# Nanobody recognition of an SRPBCC family protein from Nevskiaceae

Target sequence: MKVGIQIKRGLNIPLPYEQMLPLLQDVEGTIRRFPRLRKLTRLRKKNSYLWEMKSIGSKIVNISHEVSYAAQYDIDPAKGEIRWTAIPKHGNATLEGRFRLKDLGGQTRLIVEMQGELRDVPVPLMYRLVAPPFIQGRFIYLVDSFLQRTGEAVTGRPLPANDSI

Starting nanobody, numbered sequentially along the chain: QVQLQESGGGLVQAGGSLRLSCVASGRTISNDLVVWFRQAPGKERKFVAAIYLDVPQYAESVKGRFTISRDNAKNTVHLQMNSLKPEDTAVYYCHSFDLRYDKYYWGKGTQVTVSS

Modelled complex:
Amino acid sequence: MKVGIQIKRGLNIPLPYEQMLPLLQDVEGTIRRFPRLRKLTRLRKKNSYLWEMKSIGSKIVNISHEVSYAAQYDIDPAKGEIRWTAIPKHGNATLEGRFRLKDLGGQTRLIVEMQGELRDVPVPLMYRLVAPPFIQGRFIYLVDSFLQRTGEAVTGRPLPANDSI
Amino acid sequence: QVQLQESGGGLVQAGGSLRLSCVASGRTISNDLVVWFRQAPGKERKFVAAIYLDVPQYAESVKGRFTISRDNAKNTVHLQMNSLKPEDTAVYYCHSFDLRYDKYYWGKGTQVTVSS
């Protein structure tokens, strides 16, 4: 089945905006902090990568899907933004989104927006109603973990637990 | 340590009702995928009902008779079983899946016996 993804998550990071902005511009280093990344392959297109993810399902309900997709990344430092657009004909998903930074005065809010579609998700008939919101919940967790890992990486210390998951 | 405890099983005549509860301790299960399974003697464990957040799903054999619900204030999932039939006789297991850490938990089960 096809499963839609729509996510907007954020984390306040105790690092000034001017210090945070150049750190986020290391696109490959930034996106490697997503959990469950199995392999990241650089493509021929400029700033383009193929993502291969570990399974995002549950064996007990027989939902298992290794997400794979390609994206091209564009950096806009003036907007404090890194946007990615889907590259078609790669993998089993079409995902796009952006990282945005907001200056909070001595702190920076990092916002992740992600949207798109997973294709060919092998969902048993008995789970077709619960699978879409469950898969959405898995992606929310992946994004929240990415935010926490990024905050720790750029500050050098663990951040407080975030209940936005 | 994380524990799931089922309760509410027992002996009931056909046409009767039971309400099963699965209470979690050691962690909050409000964001878990929670599944009720049942296992009759000599048979495989079968899916009965699932809930994620407030979205329920049922096996075809129990639709219209069973209702799964969640009480997050009590860290509990319920299975209301109405119009019980002898073929509903089984041990009922609560299963909770923690989508953050790819961990799952099982209760020890509660016996439901439906007499003719």

All structures and outcomes described here are model predictions, not experimental findings.

## Round 1: Q57W and F97Q

Due to Q57W and F97Q, the interaction is predicted to be severely undermined, and no reliable pose emerges. In the starting binder, Gln57 of CDR2 hydrogen-bonds to the target backbone at Leu125, Met126, Arg128, Leu129 and Val130, a network that bulky tryptophan is unlikely to reproduce. Phe97 of CDR3 rests against target Ser58 and Phe134, and glutamine removes its ring. Either loss could be responsible. The starting design remains the running best.

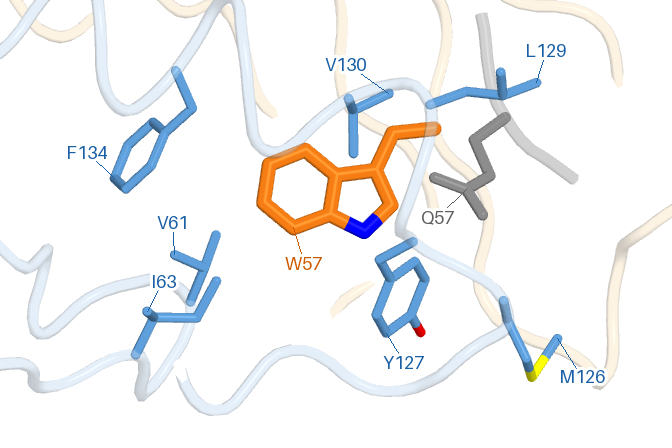
Q57W near target Met126, Tyr127, Leu129 and Val130, with the old side chain gray, the new one orange and target residues blue. Here and below, any dashes link polar atoms that lie close in one sampled model; the discussion ignores those that don't recur across predictions.

## Round 2: L33F and Q57R

Under L33F and Q57R, predicted affinity drops sharply, again without a dependable pose. The binder's Leu33, in CDR1, touches target Val61 and Phe134, where phenylalanine may be too large. Arginine can donate hydrogen bonds at position 57, but its length and charge may fit the target's backbone poorly.

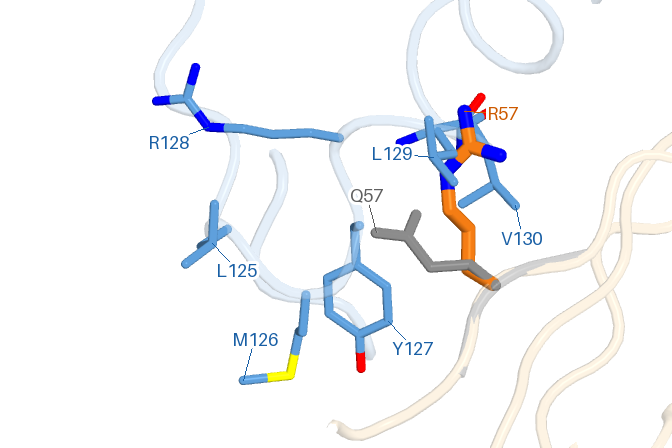
Q57R laid onto the earlier pose, beside target Leu125 through Val130.

## Round 3: Y52F, F97Y and Y104D

Binding-wise, the Y52F/F97Y/Y104D variant is predicted to be greatly improved. In CDR2, Phe52 keeps the contacts with target Pro133 and Phe134 while shedding a hydroxyl, which plausibly suits that nonpolar surface. Tyr97 retains its packing and adds a hydrogen bond to the backbone of target Gly57. Asp104 of CDR3 hydrogen-bonds to target Ser58 and touches Ile60, where tyrosine had no lasting contact.

The binder's Asn31, in CDR1, also engages target Tyr141, Asp163 and Ile165, although its Arg100 loses a backbone hydrogen bond to Tyr141. All three mutations enter the running best.

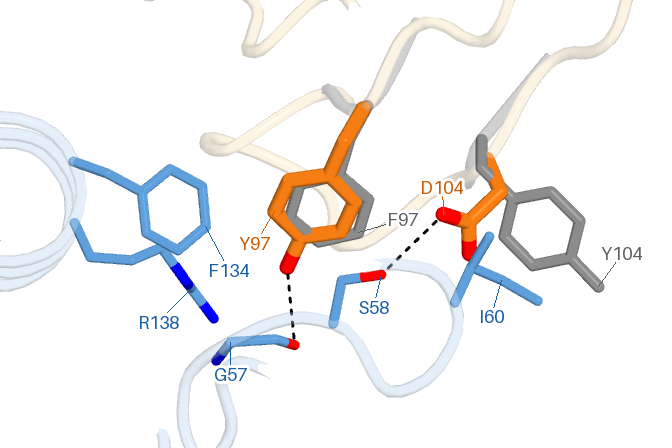
F97Y and Y104D with target Gly57, Ser58, Ile60 and Phe134.

## Round 4: P56N and L99M

With P56N and L99M, the modelled interaction is essentially undisturbed. Position 56 of CDR2 only grazes target Leu129 and Val130 with either side chain. In CDR3, methionine preserves leucine's packing against target Phe134, Gly137, Arg138 and Tyr141, and the backbone hydrogen bond to Arg138 survives. A flexible hydrophobe of similar size appears acceptable here, but neither mutation is kept.

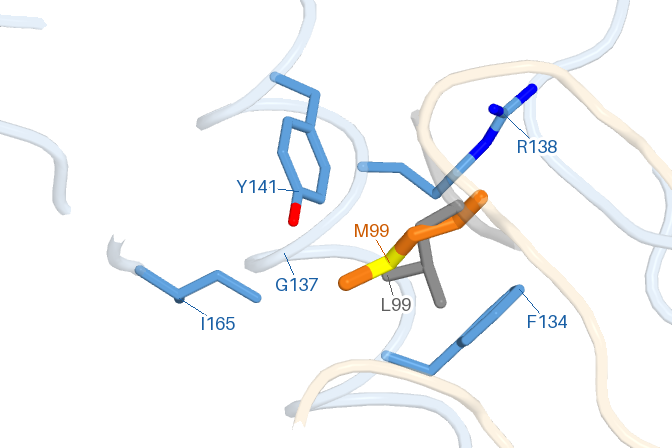
L99M against target Phe134, Gly137, Arg138 and Tyr141.

## Round 5: F52Y and Y97F

Under F52Y and Y97F, computed affinity falls steeply. Both rings still meet target Phe134, but Phe97 cannot hydrogen-bond to target Gly57. The binder's Asn31 and Arg100 also lose contacts with the target's C-terminal tail. Because Asp104 remains, the gain in round 3 seems to depend on Phe52, Tyr97 or both.

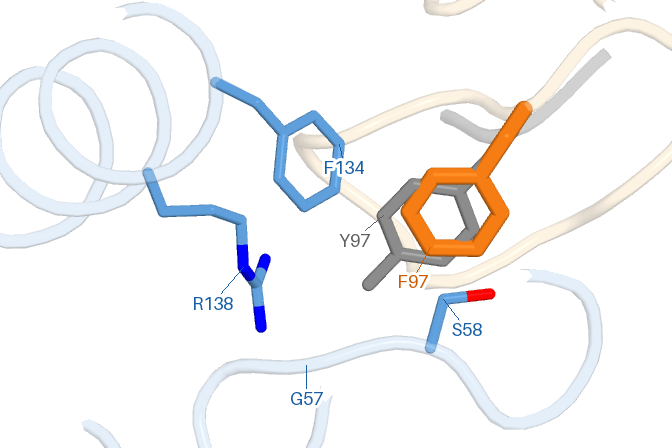
Y97F beside target Gly57, Ser58 and Phe134.

## Round 6: N31F, R100K and D104F

The N31F/R100K/D104F variant is predicted to bind far worse and has no trustworthy pose. Phenylalanine cannot supply Asn31's hydrogen bonds to target Tyr141 and Asp163, or Asp104's to target Ser58. Lysine keeps the charge of CDR3's Arg100, but may not duplicate both its salt bridge to target Asp163 and its hydrogen bond to the Asn162 backbone. The individual costs cannot be separated.

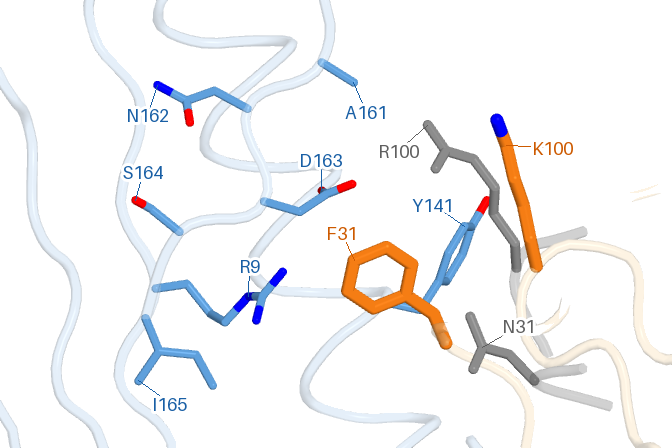
R100K and N31F near target Tyr141, Asn162, Asp163 and Ile165.

## Round 7: F52D, Q57V and R100V

Due to F52D, Q57V and R100V, the modelled interaction is badly weakened, leaving no credible pose. Aspartate brings a charge to the position facing nonpolar target Pro133 and Phe134. The valines remove both the amide that bonds to the target backbone and the charge that pairs with target Asp163. Any of these could contribute.

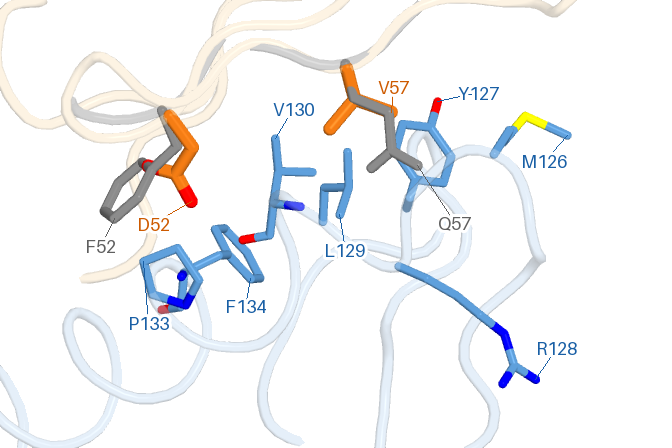
Q57V and F52D laid onto the earlier pose, near target Met126 through Val130, Pro133 and Phe134.

## Round 8: F52Y, Q57N and D102E

Under F52Y, Q57N and D102E, expected affinity goes down sharply. Asn57, one carbon shorter than glutamine, still bonds to the backbone of target Met126, Leu129 and Val130 but misses Leu125 and Arg128, suggesting that reach matters. Tyr52 packs as phenylalanine did, while the binder's Asn31 loses its contacts. In CDR3, Glu102 adds a salt bridge to target Arg138 alongside the one to Arg36, but this does not rescue the combination.

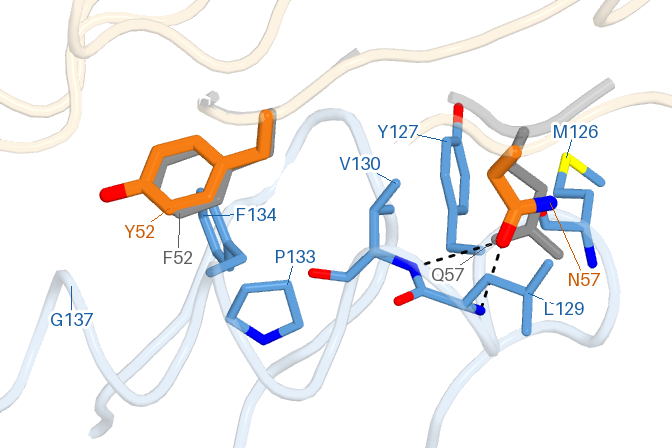
Q57N and F52Y with target Met126, Leu129, Val130, Pro133 and Phe134.

## Round 9: Y97R and L99W

Binding-wise, the Y97R/L99W variant is predicted to be heavily impaired. Arg97 gives up target Gly57 and Phe134 and brings a positive charge close to target Arg138, probably causing repulsion. Trp99 reaches target Ile165 but loses Phe134 and Arg138, as though too large for leucine's place on the helix. The binder's Asn31 and Arg100 lose hydrogen bonds too.

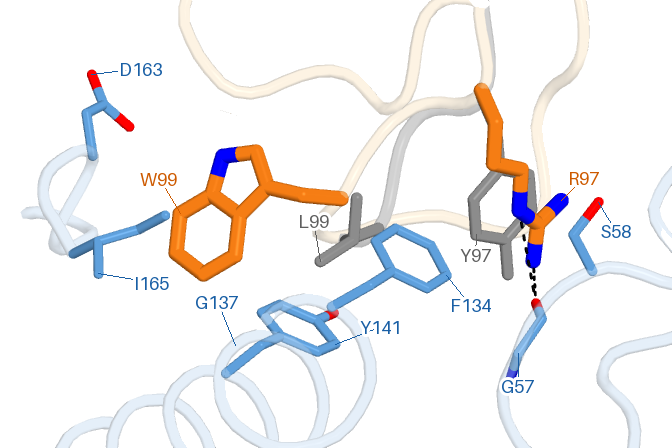
L99W and Y97R among target Gly57, Ser58, Phe134, Tyr141 and Ile165.

## Round 10: H95W, Y97V and R100F

H95W, Y97V and R100F together greatly undermine the predicted interaction. The pose shifts, and Trp95 of CDR3 extends histidine's contact with target Ile60 to Val61 and Tyr127. However, Val97 retains only target Phe134, Phe100 retains only target Tyr141, and the binder's Asn31 disengages. Extra hydrophobic packing apparently fails to offset the lost polar contacts.

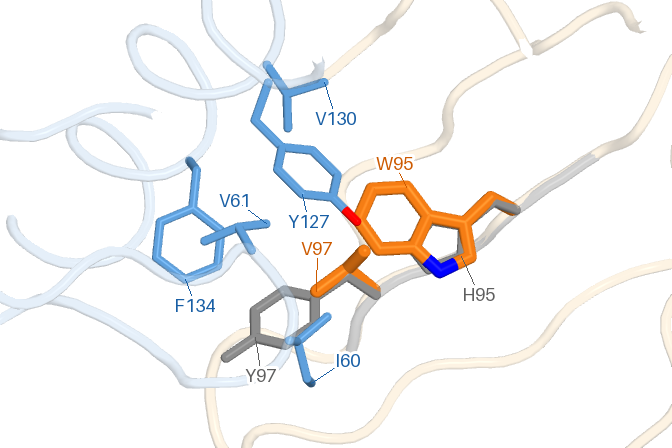
Y97V and H95W near target Ile60, Val61, Tyr127 and Phe134, with the old binder laid onto the new pose.

## Round 11: F52G and L99T

Under F52G and L99T, modelled affinity falls far, and the pose becomes uncertain. Glycine removes the ring covering target Pro133 and Phe134, while threonine is shorter and more polar than the leucine spanning target Phe134 to Tyr141. Both probably leave this helix less well covered.

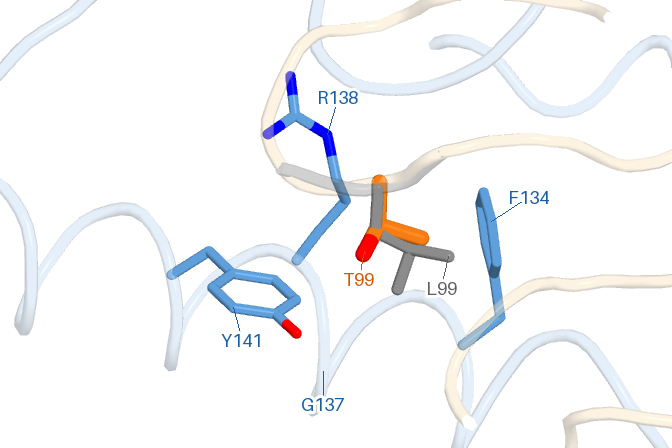
L99T laid onto the earlier pose, beside target Phe134, Gly137, Arg138 and Tyr141.

## Round 12: L99W and D104S

The L99W/D104S variant is expected to bind much more weakly. In a shifted pose, Trp99 keeps the backbone hydrogen bond to target Arg138 but packs only against Tyr141, again suggesting excess bulk. Ser104 still touches target Ile60, but the hydrogen bond to Ser58 passes to the binder's Asp102. Its Asn31 again loses contact.

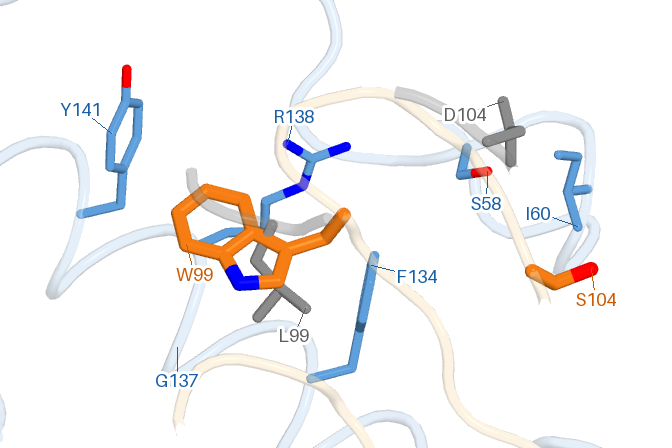
L99W and D104S with target Ser58, Ile60, Arg138 and Tyr141.

## Round 13: V35Y and H95A

Due to V35Y and H95A, the computed interaction is strongly undermined. Val35 of CDR1 only brushes target Val61 and Tyr127, whereas tyrosine packs against Ile60 and Val61. Ala95 loses histidine's contact with target Ile60. A ring supplied from another position may be a poor substitute, although the contacts do not explain so large a decline.

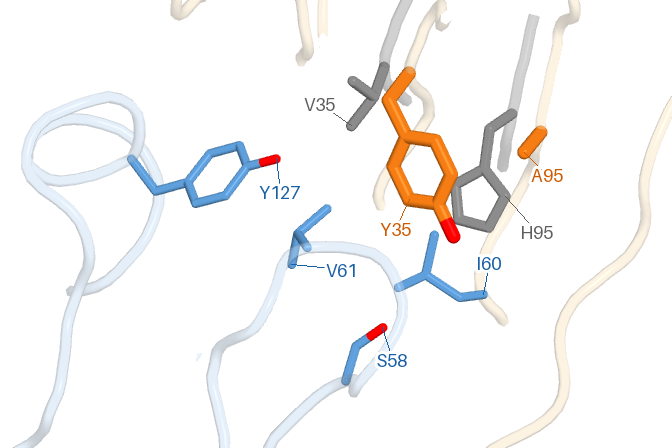
V35Y and H95A around target Ile60, Val61 and Tyr127.

## Round 14: F52W, Y97H and D104S

Under F52W, Y97H and D104S, predicted affinity drops steeply, and no convincing pose is found. Tryptophan may crowd target Pro133 and Phe134, while the shorter histidine and serine may miss the hydrogen bonds to target Gly57 and Ser58. Staying aromatic or polar does not guarantee a fit.

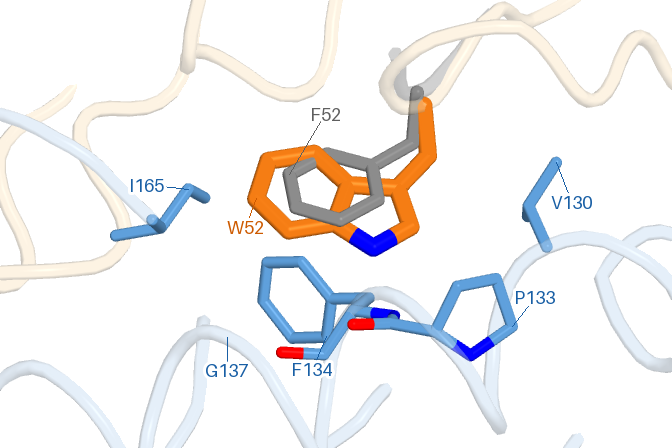
F52W laid onto the earlier pose, near target Val130, Pro133 and Phe134.

## Round 15: N31D and L33I

Binding-wise, the N31D/L33I variant is predicted to be severely impaired and lacks a reliable pose. Aspartate loses asparagine's hydrogen-bond donor and would place a negative charge near target Asp163. Isoleucine branches closer to the backbone than leucine, which may disturb packing against target Val61, Val130 and Phe134.

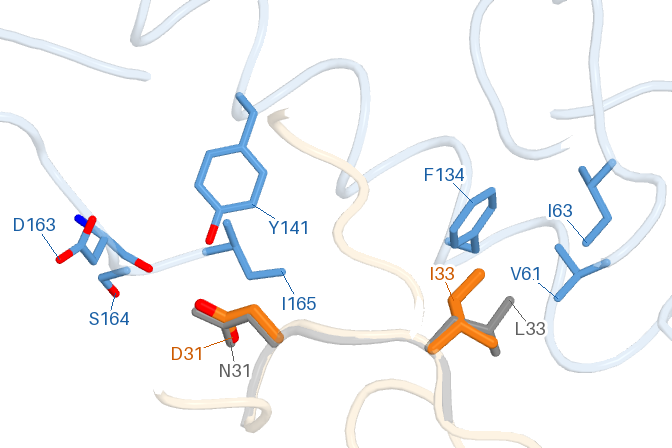
L33I and N31D laid onto the earlier pose, near target Val61, Phe134, Tyr141 and Asp163.

## Round 16: Y97D, L99I and R100H

Y97D, L99I and R100H leave the predicted interaction about as strong as before. Asp97 trades tyrosine's contacts for a hydrogen bond to target Ser58 and a salt bridge to Arg138, the charge that arginine confronted in round 9. Ile99 loses target Phe134 and Tyr141, His100 loses the target's tail, and Asp104 disengages. New contacts, including the binder's Tyr101 against target Arg36, may help balance these losses. The running best is unchanged.

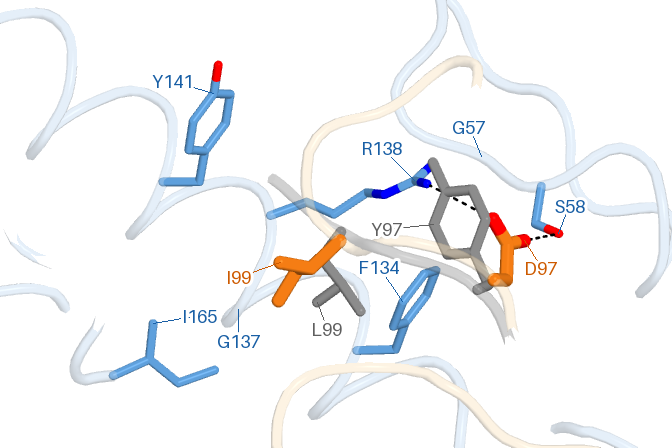
L99I and Y97D with target Ser58, Phe134, Gly137 and Arg138.

## Round 17: P56T and D102E

Under P56T and D102E, predicted affinity goes up. The longer Glu102 packs against and forms salt bridges with both target Arg36 and Arg138, whereas aspartate in the running best pairs only with Arg36. Thr56 remains peripheral. The binder's Ala50 and Gln57 gain packing with target Val130 and Arg128, respectively, while its Asn31 loses the bond to target Tyr141. Glutamate's reach is a plausible cause, but it is not tested alone and accompanied a decline in round 8. Both mutations join the running best.

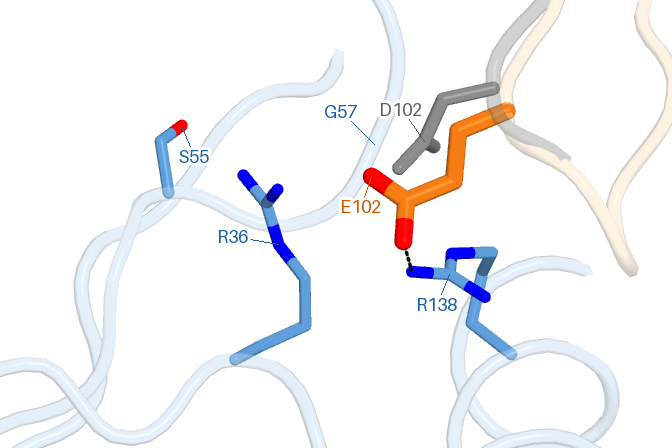
D102E with target Arg36 and Arg138.

## Round 18: L33I and T56Y

The L33I/T56Y variant is predicted to bind far worse. Ile33 keeps target Phe134 but exchanges Val61 for Val130, while Tyr56 remains at the margin. The binder's Val35, Ala50 and Gln57 each lose a packing contact. Altered branching at position 33 may unsettle the fit, though Tyr56 could also contribute.

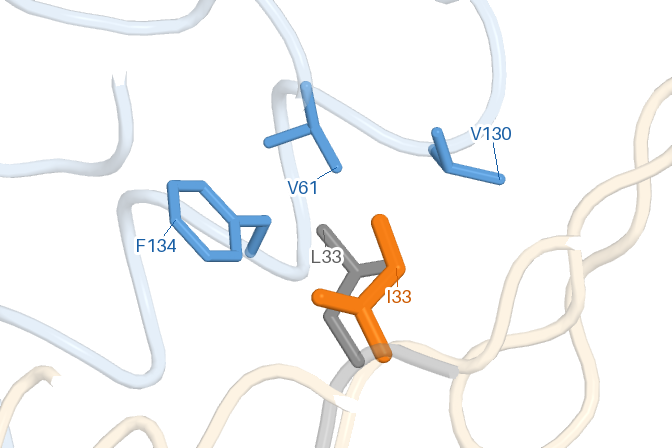
L33I near target Val61, Val130 and Phe134.

## What the predictions favor

The best design overall comes from round 17 and carries Y52F, P56T, F97Y, D102E and Y104D. It has a confidently modelled interface and is predicted to bind far better than the starting nanobody.

Final sequence: QVQLQESGGGLVQAGGSLRLSCVASGRTISNDLVVWFRQAPGKERKFVAAIFLDVTQYAESVKGRFTISRDNAKNTVHLQMNSLKPEDTAVYYCHSYDLRYEKDYWGKGTQVTVSS

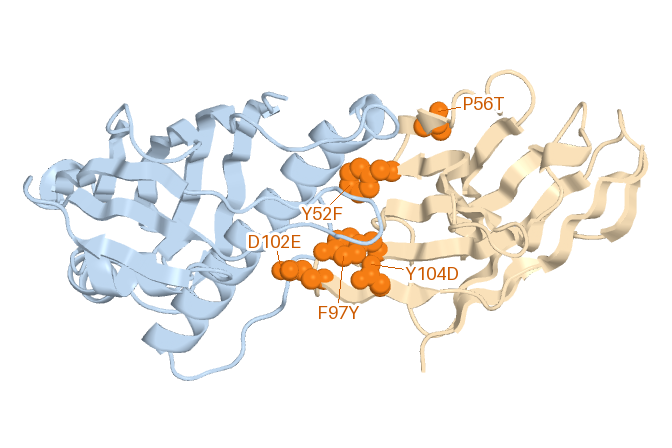
The final complex, with the target pale blue, the binder pale orange and side chains that differ from the start as orange spheres.

Because mutations always come in groups, preferences at single positions are inferences. The predictions favor glutamine at binder position 57, where its amide reaches the backbone of the target's Leu125 to Val130 stretch. Every variant replacing it fares much worse.

Around target Phe134, they favor closely fitted hydrophobes: Leu33, Phe52 and a medium-sized residue such as leucine or methionine at 99. The binder's Phe37, His95 and Trp106 cover target Ile60, and its Phe47 meets target Met126 and Tyr127.

Polar contacts complete the interface. Tyr97 and Asp104 hydrogen-bond to target Gly57 and Ser58, Glu102 pairs with target Arg36 and Arg138, and Asn31 and Arg100 hold the target's tail. Aspartate at 97 is tolerated in one combination, and position 56 accepts asparagine or threonine.

The predictions disfavor positive charge near target Arg138, negative charge at binder positions 31 and 52, tryptophan at 52, 95 or 99, and replacing Leu33 or stripping away the side chains at 52 or 95.